# Substitutions in a nanobody against an Acidobacteriota phosphatase-domain protein

The starting design was a 121-residue nanobody set against helices and neighbouring loops of a tyrosine-specific protein phosphatase domain-containing protein from Acidobacteriota. All structures and outcomes here were computed, not measured in an experiment.

Target sequence: MDMTWITSRIAVGGGIWNEENMQELVRKGVTHIIDMQIEFDDRPLAEPHGVYVLYNPTDDDFQIKPPELFQRGVDFALEALSDDESKVYIHCAAGVHRAPMMTLAIMRVLGWSLEKAKDLIQTRRYVVDFADCYVESVERFMEIYERAQPETTR

Starting nanobody: QVQLVESGGGLVQAGGSLRLSCAASGFTSRVWRMEWYRQAPGKEREGVAYIRTNGHGTRYADSVKGRFTISRDNAKNTVYLQMNSLKPEDTAVYYCNVKAIDREGNSYNYWGQGTQVTVSA

Numbering runs sequentially along each chain, without an antibody scheme. In the binder's first two recognition loops, CDR1 and CDR2, arginines formed salt bridges with target acids: R30 with E146, R33 with E79, and R52 with D75 and E79. Binder W32 lay against target L78, while I101 in CDR3 covered target L78, L81 and L110.

## S107P

S107 in CDR3 touched target S82 and hydrogen-bonded to the backbone of L81 and S82. With proline there, predicted binding went up, and the mutant became the incumbent.

The ring rested on target L81, S82 and D84. Binder W32 also reached target S82, and the backbone of binder E104 bonded to target T7. Proline may have steadied the loop enough to repay the lost hydrogen bonds.

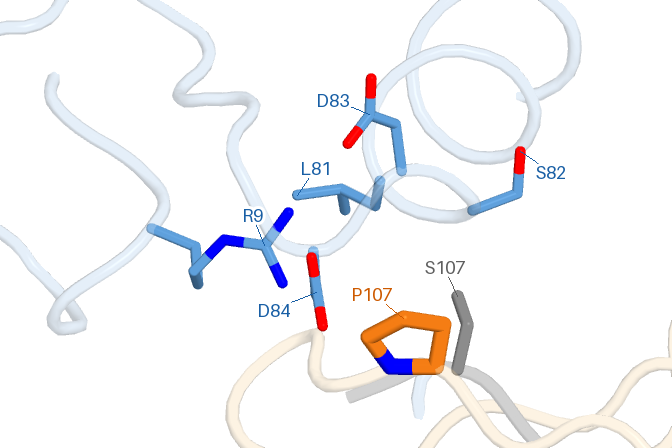
S107P near target L81, S82 and D84, with the old side chain gray, the new one orange and target residues blue. Here and below, any dashes link polar atoms that lie close in one sampled model; the text counts only contacts that most of the models share.

## D102W

D102 in CDR3 only grazed target L110. Following D102W, the modelled complex was far less stable.

No reliable pose emerged, so contacts cannot explain the loss. The bulky indole may have disturbed the loop's shape.

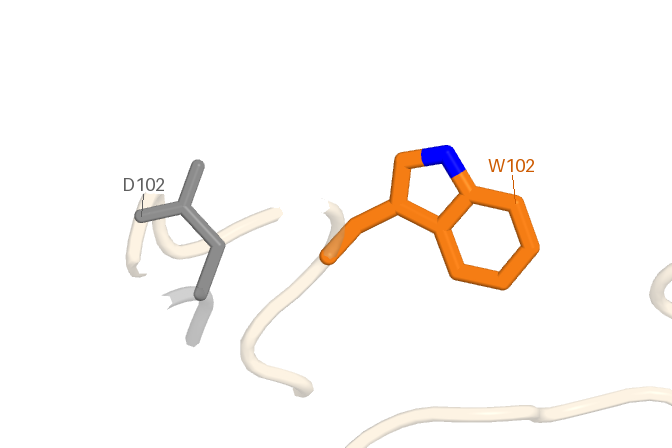
D102W laid onto the earlier design's pose, with no target residue close enough to draw.

## G55V and R103S

G55 in CDR2 brushed target A148. R103 in CDR3 lay on target G111 and W112, its backbone hydrogen-bonded to W112. With both replaced, predicted binding deteriorated sharply versus the incumbent.

The mutant could not be placed with confidence. Valine may have strained CDR2, or serine may have offered too little surface, but neither was tested alone.

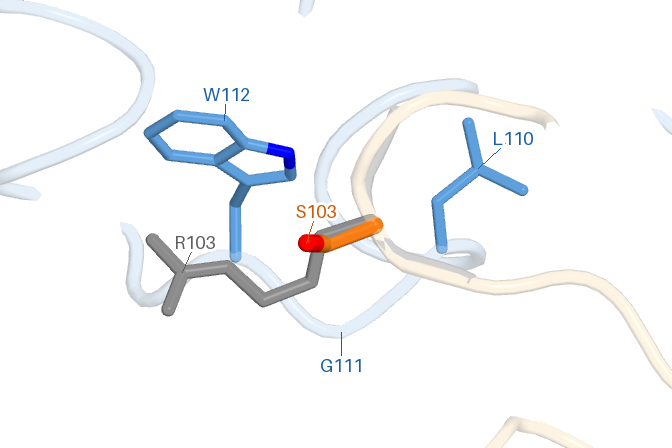
R103S beside target L110, G111 and W112.

## P107I

Binder P107 sat against target L81, S82 and D84. The model suggested that isoleucine left affinity far lower than before.

There was no dependable pose to inspect. Since both serine and proline had been accommodated, loop geometry probably mattered more here than hydrophobicity.

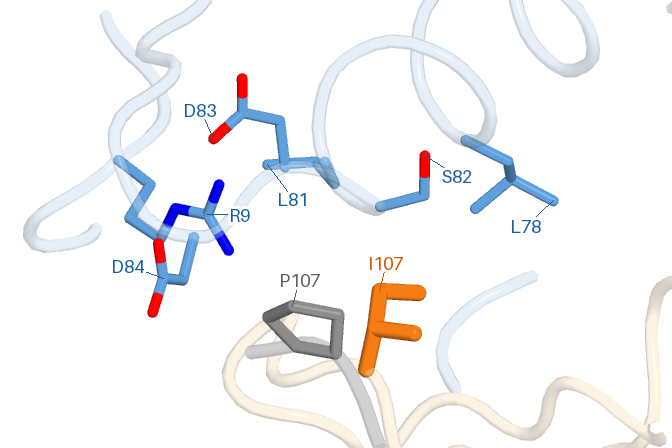
P107I near target L81, S82 and D84.

## G105S

G105 in CDR3 hydrogen-bonded through its backbone to target R9. With serine there, predicted binding stayed roughly put, and glycine was retained.

Serine preserved that bond and touched target R9 and L81, but binder E104 lost its backbone bond to target T7. Gain and loss may have cancelled.

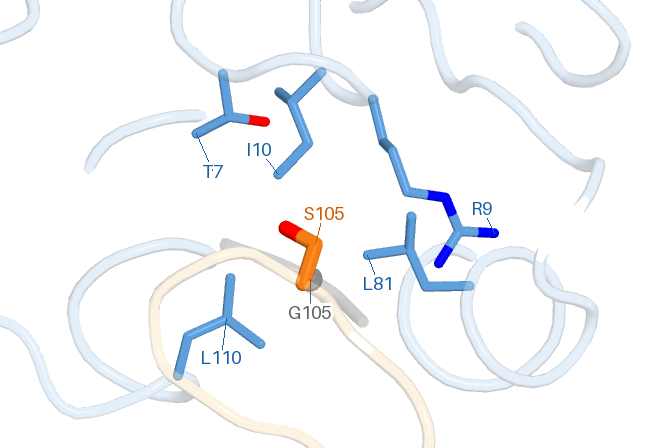
G105S among target T7, R9 and L81.

## R103L

Binder R103 still lay across target G111 and W112. Following R103L, the complex was predicted to be more stable, and the substitution joined S107P in the incumbent.

Leucine kept the packing and the backbone bond to target W112, suggesting that this spot needed nonpolar bulk rather than charge. New hydrogen bonds also linked binder E104 to the target's S8 backbone and binder N106 to target R9.

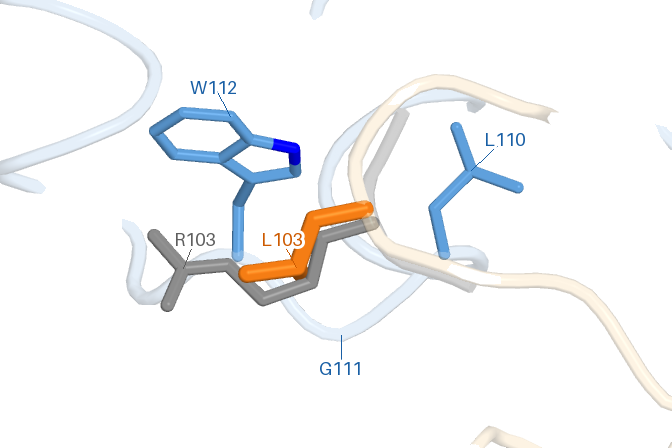
R103L beside target G111 and W112.

## E104T

E104 in CDR3 leaned on target T7 and hydrogen-bonded with T7 and S8. With threonine, computed binding fell below the incumbent's.

T104 merely skimmed target T7 and R9, and binder N106 lost its bond to R9. The shorter, branched side chain probably seated the loop tip less well.

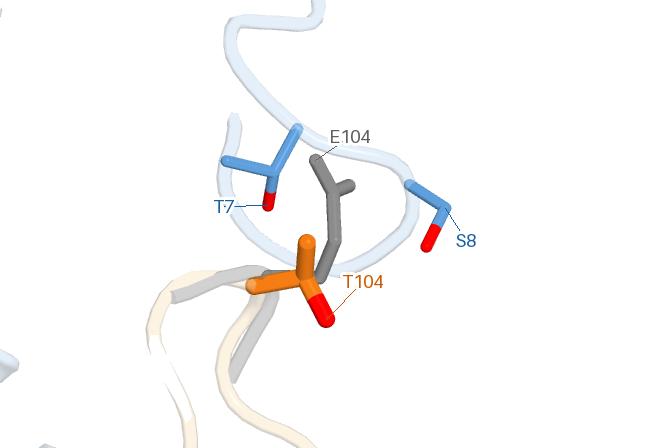
E104T near target T7 and S8.

## L103A

Binder L103 covered target G111 and W112. The model suggested that trimming it to alanine lowered affinity.

Alanine held on to W112 but lost G111. Although binder W32 gained target E79, the loop-tip hydrogen bonds from binder E104 and N106 to target T7, S8 and R9 disappeared. Leucine's bulk may have helped position its neighbours.

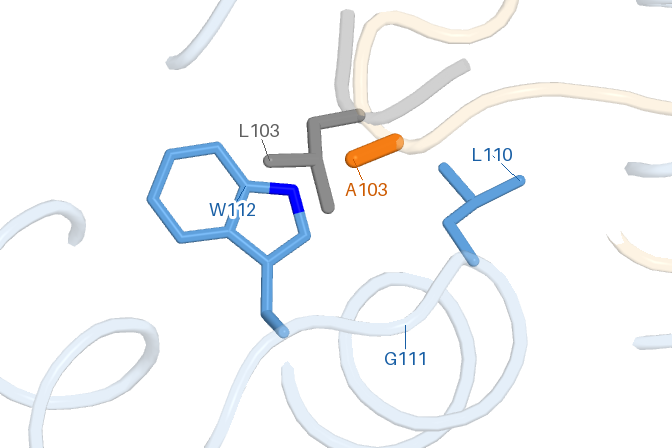
L103A beside target G111 and W112.

## R52I and N106Y

R52 in CDR2 formed salt bridges with target D75 and E79, while N106 in CDR3 bonded to target R9. With this pair of substitutions, predicted binding went down.

I52 made no lasting target contact, whereas Y106 rested on target R9 and bonded to S8. The missing salt bridges are a plausible cause, though the substitutions were not separated.

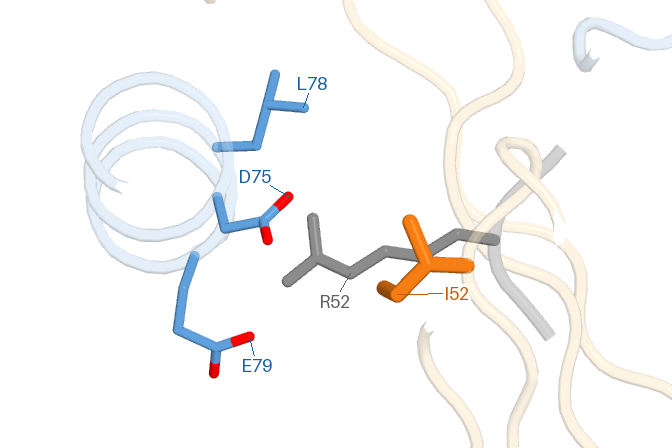
R52I near target D75, L78 and E79.

## L103F

Binder L103, on target G111 and W112, was next exchanged for an aromatic residue. Following L103F, the modelled complex was about equally stable, so leucine stayed.

Phenylalanine reproduced the packing and backbone bond. This patch apparently had room for a ring without rewarding it.

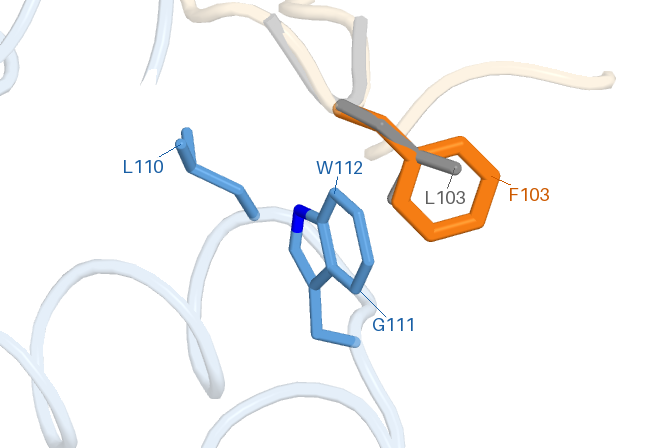
L103F beside target G111 and W112.

## R52Y and L103A

Binder R52 paired with target D75 and E79, and binder L103 covered target G111 and W112. With both changed, predicted binding deteriorated versus the incumbent.

Y52 touched target D75 without salt bridges. A103 made only backbone bonds, to target L110 and W112, and the E104 and N106 bonds in CDR3 vanished again. L103A had already been unfavourable alone, so tyrosine's share is unclear.

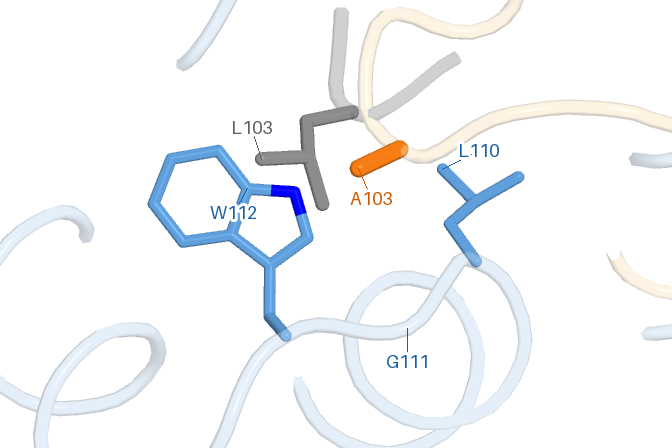
L103A near target L110, G111 and W112.

## G105Q

Binder G105 offered just its backbone bond to target R9. According to the model, glutamine left affinity lower than before.

Q105 kept that bond, hydrogen-bonded to target T7 and touched I10, L81 and L110. However, binder E104 and N106 lost their hydrogen bonds to the target. Glutamine seems to have displaced more of the loop than the smaller serine had.

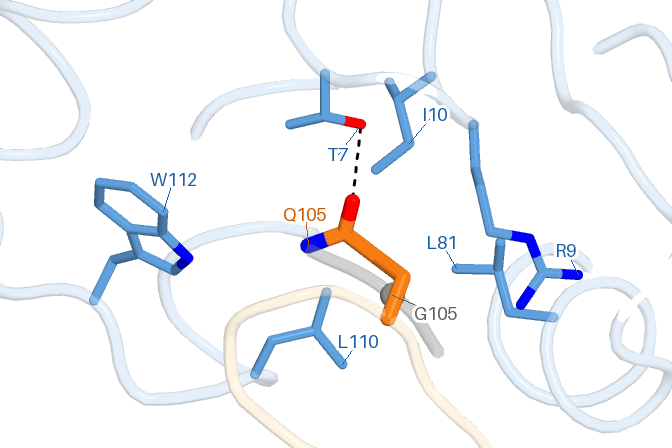
G105Q among target T7, R9, I10, L81 and L110.

## N106Q and P107S

In CDR3, N106 bonded to target R9, and P107 rested on target L81, S82 and D84. In the double mutant, computed binding went down.

Q106 bonded to target D84 instead, serine recovered its original contacts, and binder E104 lost its bonds to target T7 and S8. This fits proline's earlier advantage, though N106Q may also have contributed.

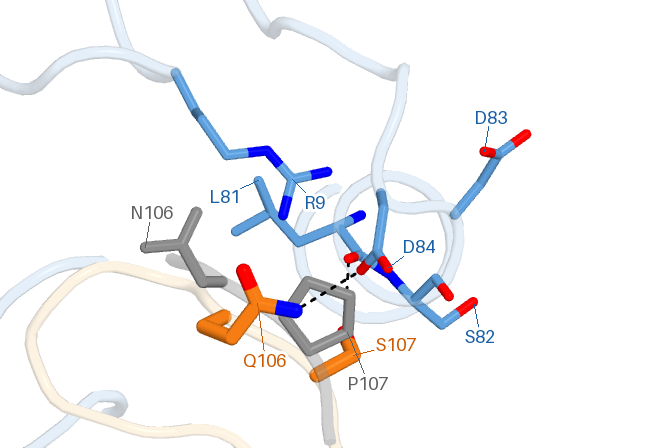
P107S and N106Q near target R9, L81, S82 and D84.

## R30W

R30 in CDR1 formed a salt bridge with target E146 and bonded to the V109 backbone. Following R30W, the predicted complex was much less stable.

Tryptophan kept the V109 bond and lay against target V109, L110 and Q149, but the salt bridge went, as did binder E104's bond to target S8. Extra packing apparently could not replace the charge pair.

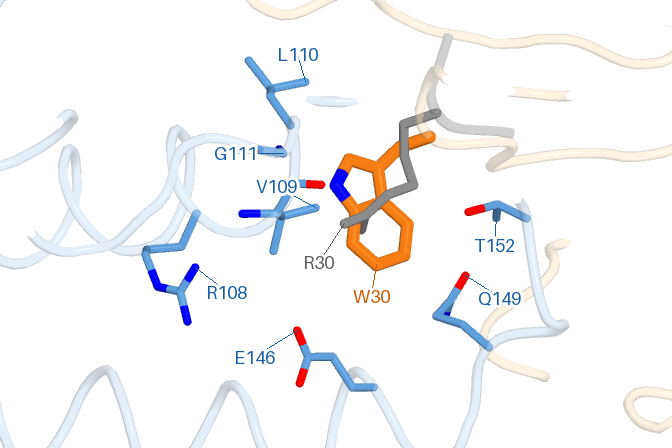
R30W near target V109, L110, E146 and Q149.

## R30L and R52K

Binder R30 paired with target E146, and binder R52 with target D75 and E79. With both replaced, modelled binding dropped relative to the incumbent.

L30 settled on target L78, V109 and L110, while K52 found no steady partner despite its charge. Arginine's reach and broad hydrogen-bonding group may matter, but the loss cannot be assigned to either position.

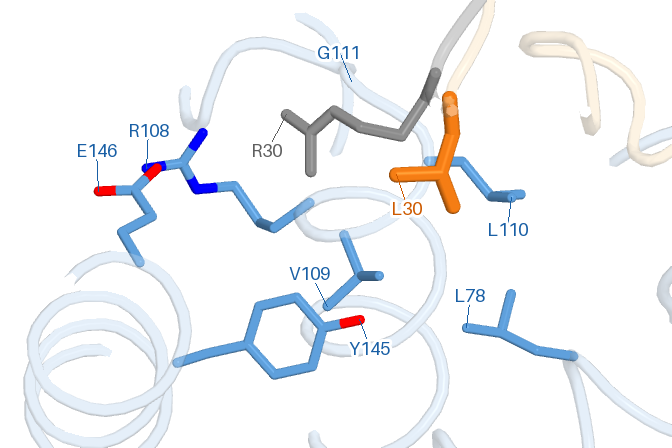
R30L near target L78, V109, L110 and E146.

## F27I and S29Y

Neither F27 nor S29 in CDR1 touched the target consistently. The model suggested that replacing both left affinity higher than before, and this mutant became the incumbent.

The new residues made no steady target contact either, so direct contacts do not explain the gain. Binder W32 picked up target E79, and binder E104 added a bond to target S8, perhaps through subtle loop repositioning. Neither substitution can be credited alone.

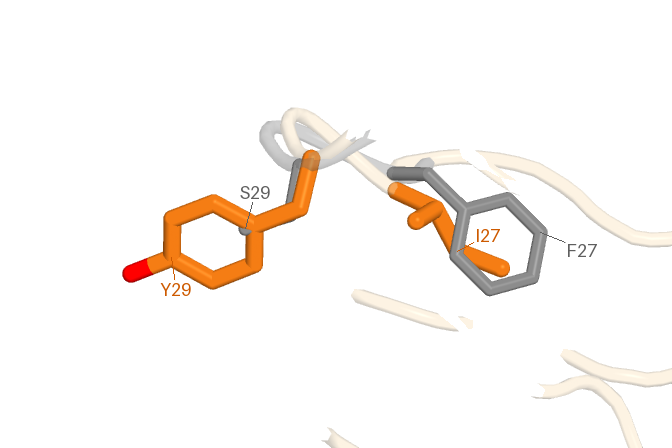
F27I and S29Y, with no target residue close enough to draw.

## The resulting design

The best design carried F27I, S29Y, R103L and S107P. It was predicted to bind far better than the start, with a confidently modelled interface.

Final sequence: QVQLVESGGGLVQAGGSLRLSCAASGITYRVWRMEWYRQAPGKEREGVAYIRTNGHGTRYADSVKGRFTISRDNAKNTVYLQMNSLKPEDTAVYYCNVKAIDLEGNPYNYWGQGTQVTVSA

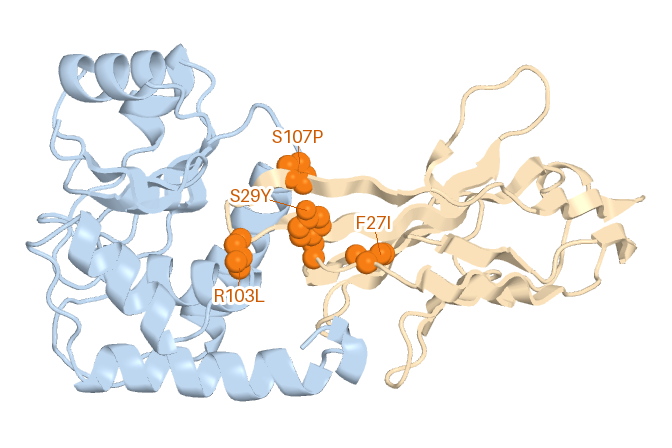
The whole final complex, with the target pale blue, the binder pale orange and side chains changed from the start as orange spheres.

## What this target wants from a binder

The predictions favour arginines at binder positions 30 and 52, facing target E146, D75 and E79. Every mutant replacing either fared worse, although 52 was never changed alone. Binder R33 on target E79, and binder W32 and I101 on the target's leucine patch, also carried the interface but were not varied.

In CDR3, they favour leucine or phenylalanine at 103 against target G111 and W112, and proline at 107 against target L81, S82 and D84. Between these, glutamate at 104, glycine or serine at 105 and probably asparagine at 106 suit the target's T7 to R9 stretch. In CDR1, I27 and Y29 are favoured as a pair.

They argue against tryptophan at binder position 102, alanine at 103, threonine at 104, glutamine at 105, isoleucine at 107, and G55V combined with R103S. Added packing was generally a poor trade when it cost a salt bridge or the hydrogen-bond network at the CDR3 tip.